# Mutating a minibinder against an archaeal VapC toxin

A single histidine stands among the leucines, alanines and charged side chains of a helical surface on the target, an archaeal VapC family toxin from a type II toxin-antitoxin system. A 78-residue minibinder is modelled against this surface. The structures and binding effects described here are computed, so they are plausible estimates rather than measurements.

Target sequence: MALVGCLDTRFYFAHAQDEASWTRKVVNEASHRGSLIVSSTITIAELVSAMGTTAGLETTQLRVNSARLAGVNFIPLSEKIASKAGEMILKNSDLPLADAVIAATALDLTRGRVYTDDPHFQKITGIHVVWGRT

Starting binder: MKEKIKEITEMYLRMRGFSSSLYRLDIYDAGGKLNVDVEFFGNAATESDMEKIKKDLMDFFTFQFEDPEEAVKITVRN

Computed backbone of the complex, before any changes:
């Protein structure tokens, strides 16, 4: 099964839960031929800041490395993606910067598919939110 | 897969403060599972350390396996 998708911070929190087996199926697809599973590097910043007192920097880095070893590609914030994220915020001024960067990454690489339960993504043209299934 | 699991395990143990001189790591296929055997020399790790290591490794292995409890057997001992 060829799967494309961009994983936001909400996905990684769900993956950490024992009862979120669907997330493990998504991550397992990252190593399959023809699939493309990505995260923005801005998601690393969100993971560190959200997990700081409970997990710390080294643990978060190990989680990122574990995802990368499974086949998840971490995409840096390029000028092209940054510019598109800014355009999205001009159109929807309430859109947080991190969400705009993630959405722009998904539009560029995963046909707009984003694994999230965050409602901010539903108002972005071309974005297709996926949650609870592959 | 063995190399990925070895890398994750060694990184985790280093994060916990255990240098490679304090343990032997053996990763092998047996009983239909990937076996990850961590043997600490002497009294380098307490029973509490060993219990936490096993739990944490199982959690990190959820990135490599859909169901690590069915795919992997982790033994941490001294």
């Amino acid at each position: 099964m060829a799967l494309v998708g961009c994983l936001d911070t909400r996905f990684y929190f769900a993956h950490a839960q024992d009862e979120a087996s669907w997330t493990r199926k998504v991550v397992n697809e990252a190593s399959h031929r023809g699939s493309l599973i990505v995260s923005s590097t801005i998601t690393i910043a969100e993971l560190v800041s959200a997990m700081g007192t409970t997990a710390g920097l080294e643990t978060t880095q190990l989680r990122v490395n574990s995802a990368r070893l499974a086949g998840v590609n971490f995409i840096p914030l390029s000028e092209k993606i940054a510019s598109k994220a800014g355009e999205m915020i001009l159109k929807n001024s309430d859109l947080p910067l991190a969400d705009a960067v993630i959405a722009a990454t998904a539009l560029d690489l995963t046909r707009g598919r984003v694994y999230t339960d965050d409602p901010h993504f539903q108002k972005i043209t071309g974005i297709h939110v996926v949650w609870g299934r592959t | 897969m063995k190399e990925k699991i070895k890398e994750i395990t060694e990184m985790y143990l280093r994060m916990r403060g255990f240098s490679s001189s304090l343990y032997r790591l053996d990763i092998y296929d047996a009983g239909g599972k990937l076996n990850v055997d961590v043997e600490f020399f002497g009294n380098a790790a307490t029973e509490s350390d060993m219990e936490k290591i096993k739990k944490d490794l199982m959690d990190f292995f959820t990135f490599q396996f859909e169901d690590p409890e069915e795919a992997v057997k982790i033994t941490v001992r001294n």

The binder's first helix lies along target E58, L62, N65 and L69. Its second helix and the following loop reach the histidine, H15, along with target R24, K25 and the stretch from L62 to A70. Each candidate is made from the current lead, initially the starting binder, and compared with it. Mutations always refer to the binder.

## E66->Q

Binder loop residue E66 rests against target K25, and its backbone hydrogen-bonds to target R24. What happens when glutamine removes its charge?

Prediction: Binding is expected to stay about the same, and the lead is kept. The charge may matter little, though the candidate's placement is too uncertain to say more.

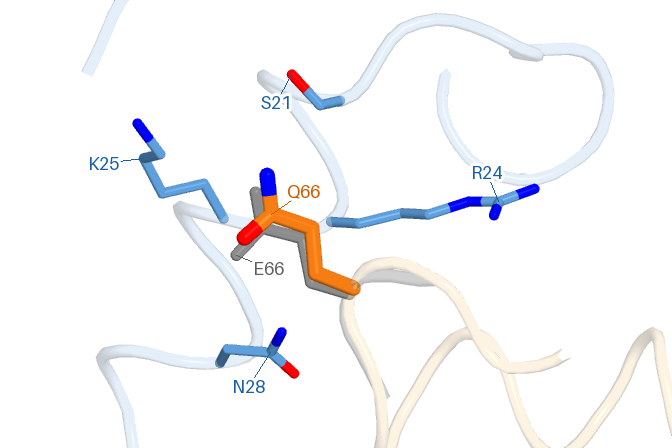
E66->Q near target S21, R24, K25 and N28, with the old side chain gray, the new one orange and target residues blue. In every panel, a dashed line is a polar contact in that particular model; the text follows the consensus of the predictions, so the two can differ.

## Y12->F/E66->K

In the first helix, binder Y12 touches target L62, while binder E66 adjoins target R24 and K25. What if one loses its hydroxyl and the other reverses its charge?

Prediction: The pair is predicted to diminish binding and is set aside. No reliable arrangement emerges. Lysine might be repelled by its positive neighbours, but the missing hydroxyl could also contribute.

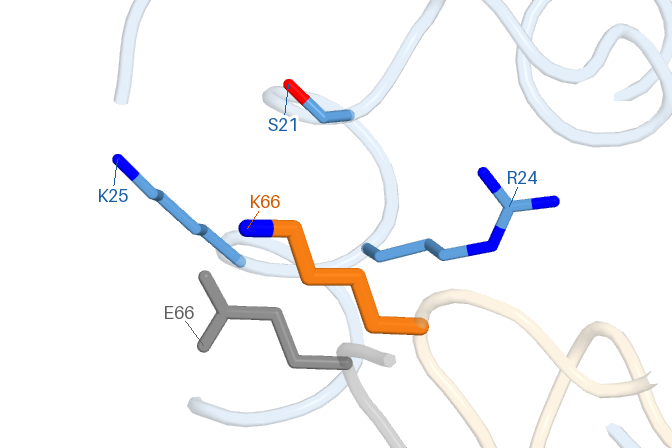
E66->K beside target S21, R24 and K25.

## Q64->F

Binder Q64, in the second helix, hydrogen-bonds to the backbone of target S66 and touches target A70. How does phenylalanine fare here?

Prediction: This mutation is predicted to boost binding, and the candidate becomes the current lead. The ring lies against target S66, L69 and A70, and binder I8 also gains contact with target S66. Covering this largely nonpolar patch probably outweighs the lost hydrogen bond.

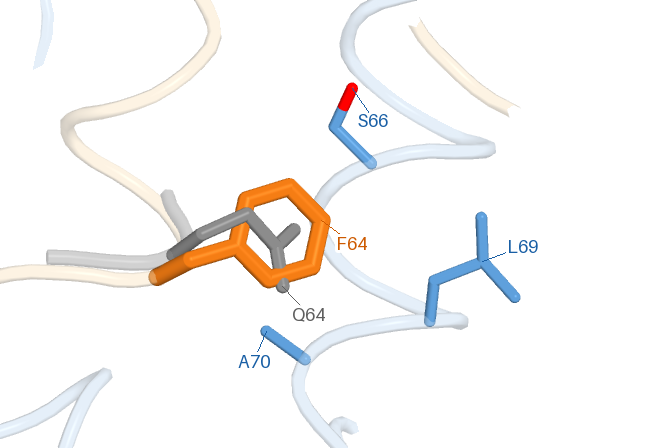
Q64->F with target S66, L69 and A70.

## F63->L/F64->W

Binder F63 nestles among target H15, R63, S66 and A67, while binder F64 covers target S66, L69 and A70. What follows from shrinking the first and enlarging the second?

Prediction: Computed binding is greatly diminished, so neither mutation is kept. The binder cannot be placed with confidence. Leucine may underfill its site, tryptophan may crowd its own, or both.

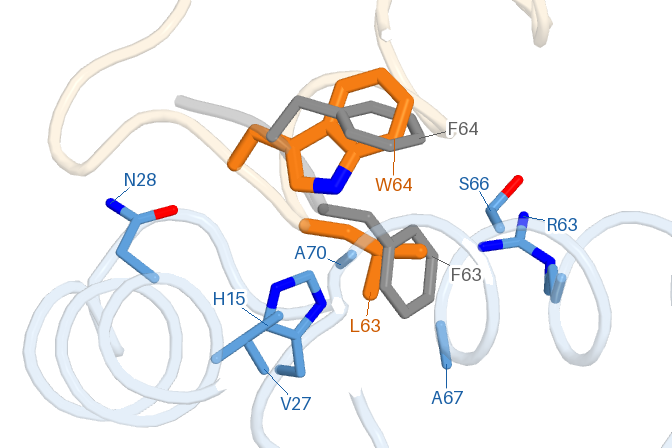
F63->L/F64->W amid target H15, V27, N28, R63, S66, A67 and A70.

## M11->I/F63->L

Binder M11, in the first helix, touches target L62 and N65, and binder F63 sits by target H15. What do two branched aliphatic side chains do in their place?

Prediction: They are predicted to diminish binding sharply and are dropped. The complex is poorly defined. A second loss involving F63->L hints that the ring matters, although that mutation is not tested alone.

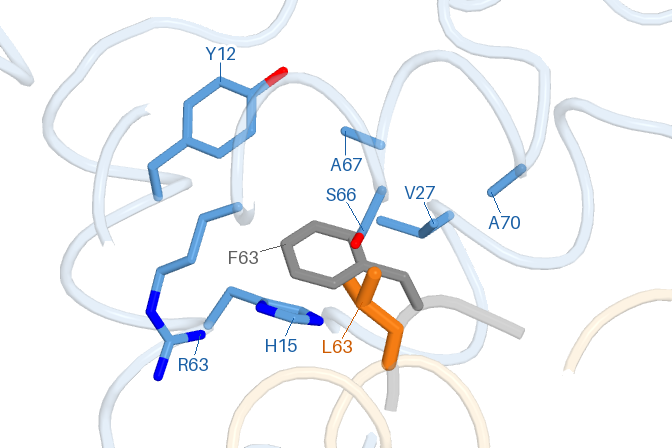
F63->L surrounded by target Y12, H15, V27, R63, S66, A67 and A70.

## I8->R/E66->D

In the current lead, binder I8 touches target S66 and L69, and binder E66 forms a salt bridge with target K25. What comes of arginine at the first site and a shorter acid at the second?

Prediction: Modelled binding is strongly diminished, leaving the lead in place. No dependable contacts can be read. Arginine may suit the nonpolar spot poorly, and aspartate may have too little reach.

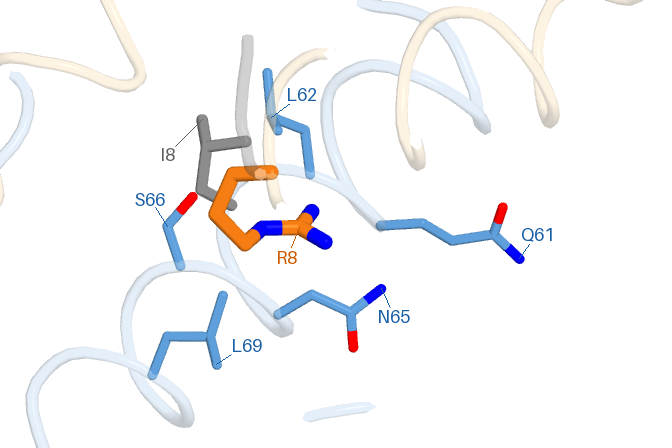
I8->R near target Q61, L62, N65, S66 and L69.

## K4->L/F60->D/F63->Q

Binder K4 hydrogen-bonds to the backbone of target L69, binder F60 leans on target L62 and R63, and binder F63 meets target H15 and its neighbours. What if the lysine turns nonpolar and both rings turn polar?

Prediction: The combination is expected to diminish binding greatly and is not kept. No convincing fit is found. Removing two central rings is a plausible cause, but the three effects cannot be separated.

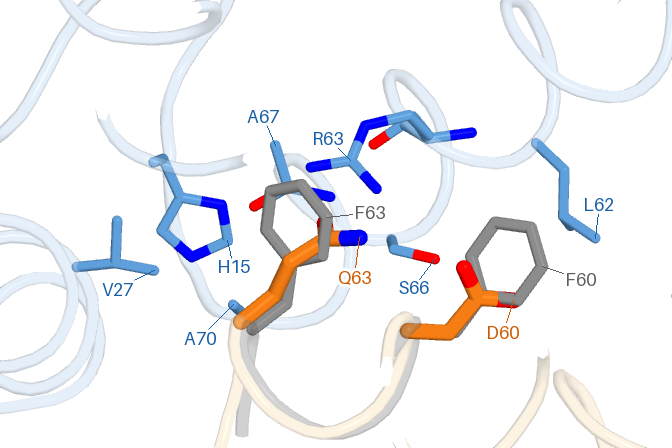
F63->Q and F60->D, laid onto the earlier design's pose, with target H15, V27, L62, R63, S66, A67 and A70.

## E66->L

Binder E66 offers a salt bridge to target K25 and a backbone hydrogen bond to target R24. How does leucine compare?

Prediction: Binding is predicted to hold roughly steady, so the lead stands. Leucine keeps the backbone bond and rests against both target R24 and K25. Contact with their long hydrocarbon stems may offset the lost salt bridge.

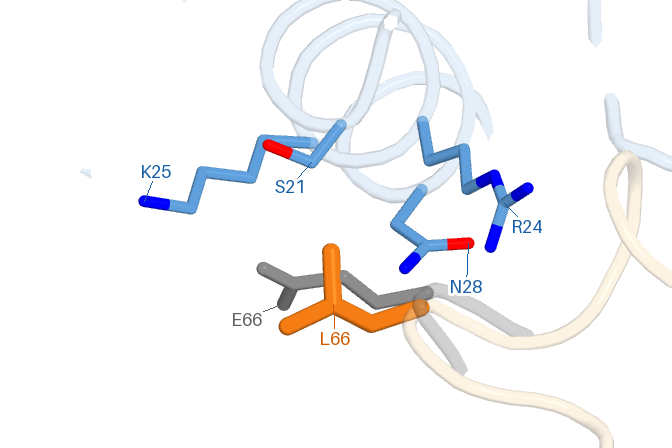
E66->L beside target S21, R24, K25 and N28.

## T62->Y/E66->D

Binder T62, in the second helix, touches target R24 and hydrogen-bonds through its backbone to target H15. Binder E66 pairs with target K25. What do tyrosine and aspartate bring?

Prediction: Together they are predicted to diminish binding markedly, and both are discarded. The binder's position is uncertain. Tyrosine may be too bulky beside the histidine, though aspartate, present in an earlier loss, is also suspect.

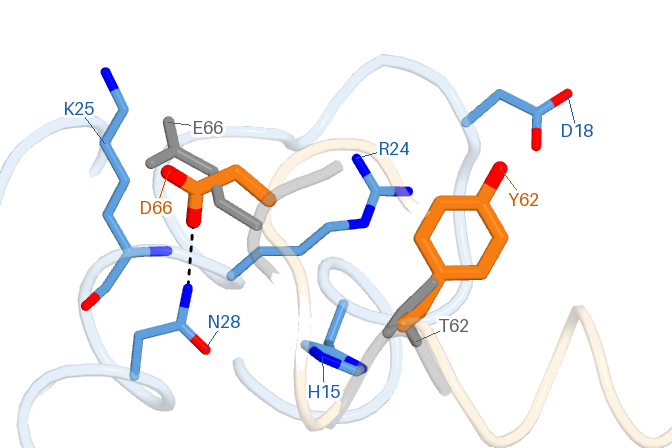
T62->Y/E66->D with target H15, D18, R24, K25 and N28.

## M11->F/Y12->S/F64->P

Binder M11 and Y12 both touch target L62, and binder F64 covers target L69 and A70. What happens with phenylalanine, serine and proline, respectively?

Prediction: Expected binding is severely diminished, and the lead is unchanged. No trustworthy complex results. Proline removes a ring and may distort the second helix, while the other mutations reshape the contact with target L62. Any could contribute.

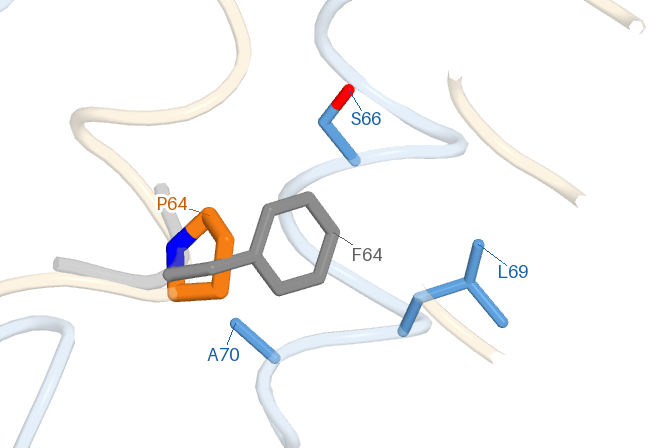
F64->P facing target S66, L69 and A70.

## F60->D/F65->M/P68->M

Binder F60 lies against target L62 and R63, whereas binder loop residues F65 and P68 only graze target R24. What about an aspartate and two methionines?

Prediction: This set is predicted to diminish binding steeply and is left behind. Its docking is unresolved. Aspartate would put a charge beside target L62, as in an earlier loss, but replacing proline could also loosen the loop.

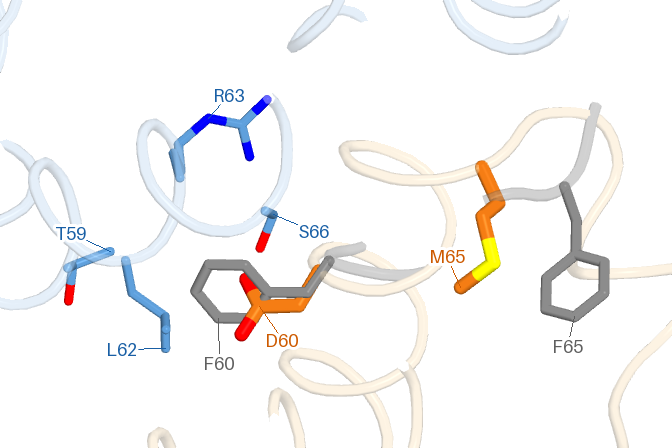
F60->D and F65->M, laid onto the earlier design's pose, with target T59, L62, R63 and S66 drawn.

## F64->W

Binder F64 covers target S66, L69 and A70. What does tryptophan do as the only mutation?

Prediction: It is predicted to diminish binding greatly, so phenylalanine stays. Although no firm placement is available, the larger ring system probably does not fit. This mutation could by itself account for the F63->L/F64->W result, which weakens that evidence against leucine.

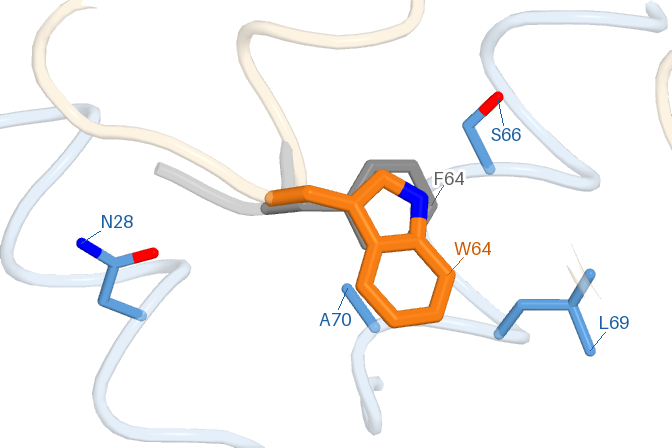
F64->W near target N28, S66, L69 and A70.

## M11->E/E66->L

Binder M11 touches target L62 and N65, and binder E66 pairs with target K25. What if the helix gains an acid while the loop loses one?

Prediction: The pair is predicted to boost binding, making this candidate the current lead. Binder E11 still touches target L62 and now hydrogen-bonds to target N65. Binder L66 lies against target R24 and K25, with its backbone bond intact. Since E66->L alone changes little, the gain likely comes from M11->E, perhaps in concert with the leucine.

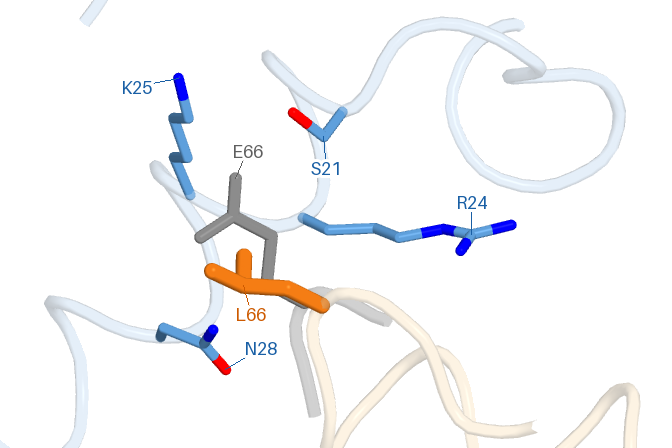
E66->L alongside target S21, R24, K25 and N28.

## E51->R

Binder E51 sits in the second helix without lasting target contact. What does reversing its charge do?

Prediction: Computed binding is essentially unchanged, and the mutation is not adopted. Arginine makes no lasting contact either, which probably explains the indifference.

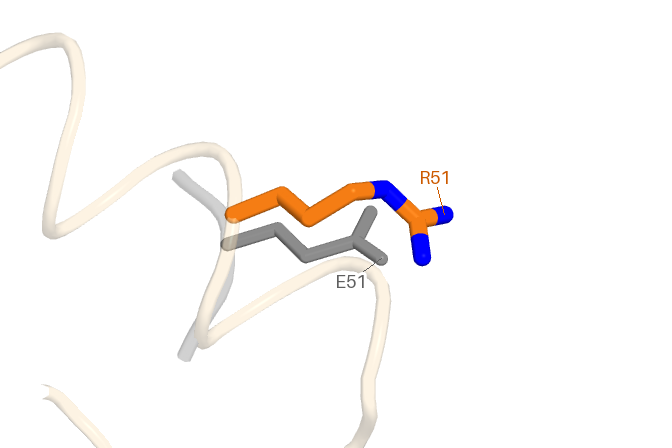
E51->R, with no target residue close enough to be drawn.

## L66->Y/D67->K

Binder L66 rests on target R24 and K25, and its loop neighbour D67 just brushes target R24. How do tyrosine and lysine fare?

Prediction: They are expected to diminish binding, so the lead remains. Tyrosine keeps the backbone bond to target R24 but now lies against target S21 and K25, while lysine stays peripheral. Reduced side-chain contact with R24, or a positive charge near it, may be responsible.

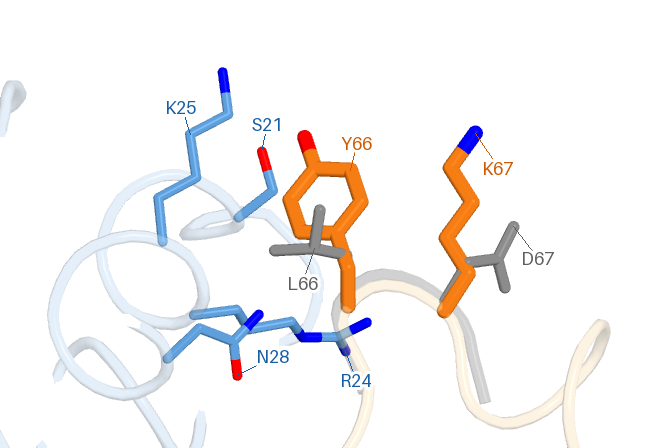
L66->Y/D67->K near target S21, R24, K25 and N28.

## Y12->F/F64->V

Binder Y12 touches target L62, and binder F64 spans target S66, L69 and A70. What follows from trimming both?

Prediction: Modelled binding is heavily diminished, and neither mutation is retained. The interface cannot be reliably described. Valine is probably too short for the patch and is less comfortable in helices, though Y12->F also appears in an earlier loss.

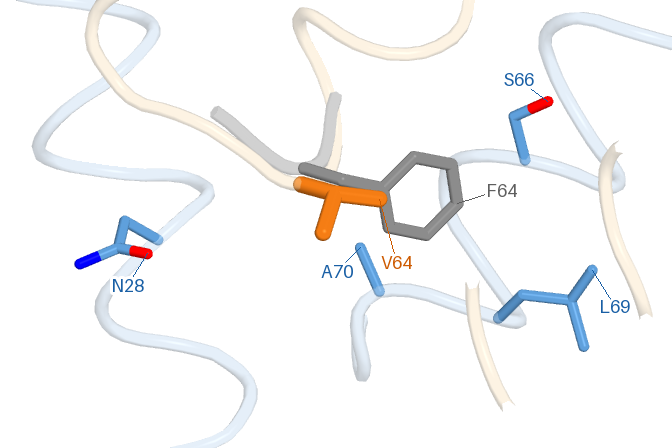
F64->V with target N28, S66, L69 and A70.

## R14->E/L25->I/F65->Y

Binder R14, in the first helix, and binder L25, in the first strand, make no lasting target contact. Binder F65 only skims target R24 and N28. What happens when all three change?

Prediction: The trio is predicted to boost binding greatly, and the candidate becomes the current lead. Binder E14 and I25 remain out of contact, and Y65 merely grazes target R24.

Elsewhere, binder I8 gains target N65, binder Y12 gains target E58, and binder M15 gains target L57. Binder K4 loses its hydrogen bond to target L69, binder E7 leaves that residue, and binder I8 leaves target S66. The first helix seems to settle differently, but the mutated residues' own contacts do not explain the gain, and none can take sole credit.

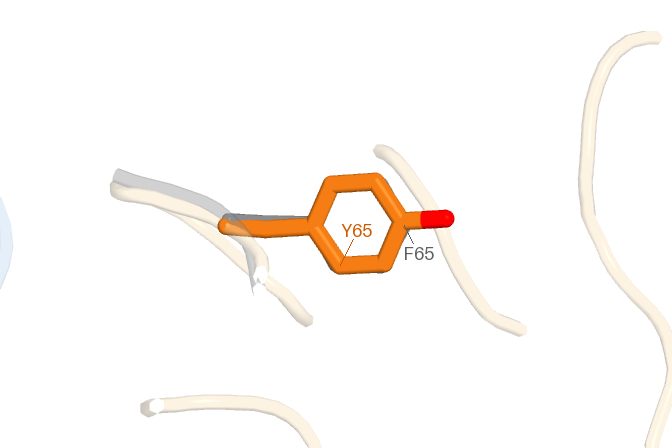
F65->Y, with no target residue near enough to be drawn.

## K52->L/D56->P

In the second helix, binder K52 hydrogen-bonds to target T59 and the backbone of target A55. Binder D56 also touches and hydrogen-bonds to target T59. What do leucine and proline do here?

Prediction: They are predicted to diminish binding sharply and are not carried forward. Neither holds contact with the target. Binder F60 also loses a backbone hydrogen bond to target S66, and binder F63 loses target Y12, although binder E11 regains its bond to target N65. Lost polar contacts and a proline-strained helix are both plausible causes.

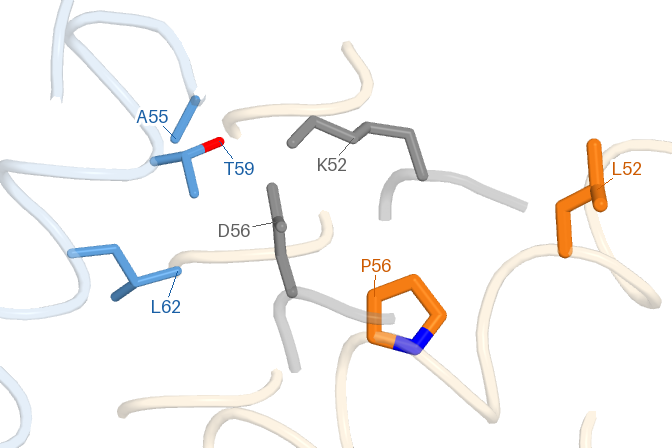
K52->L/D56->P with target A55, T59 and L62.

## The resulting design

The best design overall carries M11->E/R14->E/L25->I/Q64->F/F65->Y/E66->L. Its modelled interface is confident, and it is predicted to bind far better than the starting binder.

Final binder: MKEKIKEITEEYLEMRGFSSSLYRIDIYDAGGKLNVDVEFFGNAATESDMEKIKKDLMDFFTFFYLDPEEAVKITVRN

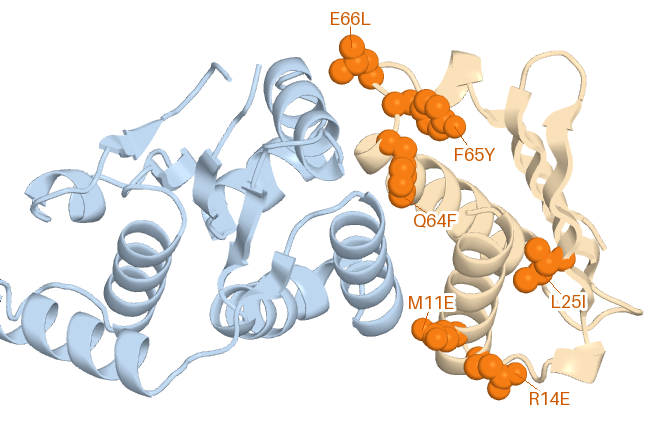
The whole final complex, with the target pale blue, the binder pale orange and side chains that differ from the start as orange spheres.

## What does this target want from a binder?

The predictions favor an aromatic centre on the second helix. Binder F60 covers target L62 and S66, binder F63 sits among target Y12, H15, V27, R63, S66 and A67, and binder F64 covers target L69 and A70. The evidence is clearest at position 64, where phenylalanine outperforms both glutamine and tryptophan. Positions 60 and 63 are changed only in combinations, all unfavorable.

Around this centre, the predictions favor keeping hydrogen-bonding side chains at binder K52 and D56, facing target T59, and the backbone bonds from binder T62 to target H15 and from binder L66 to target R24. Position 66 accepts leucine or glutamate about equally.

On the first helix, binder I8, Y12 and M15 supply largely nonpolar contact along target L57 to L69. Glutamate appears useful at binder position 11, though its hydrogen bond does not persist in the final model. Positions with little or no target contact also deserve attention, since the largest predicted gain comes from three of them together.

The predictions argue against tryptophan at binder position 64. With less certainty, because the mutations come in groups, they also disfavor proline in the second helix, small or polar replacements for the central rings, arginine at binder position 8, and added positive charge near target R24 and K25.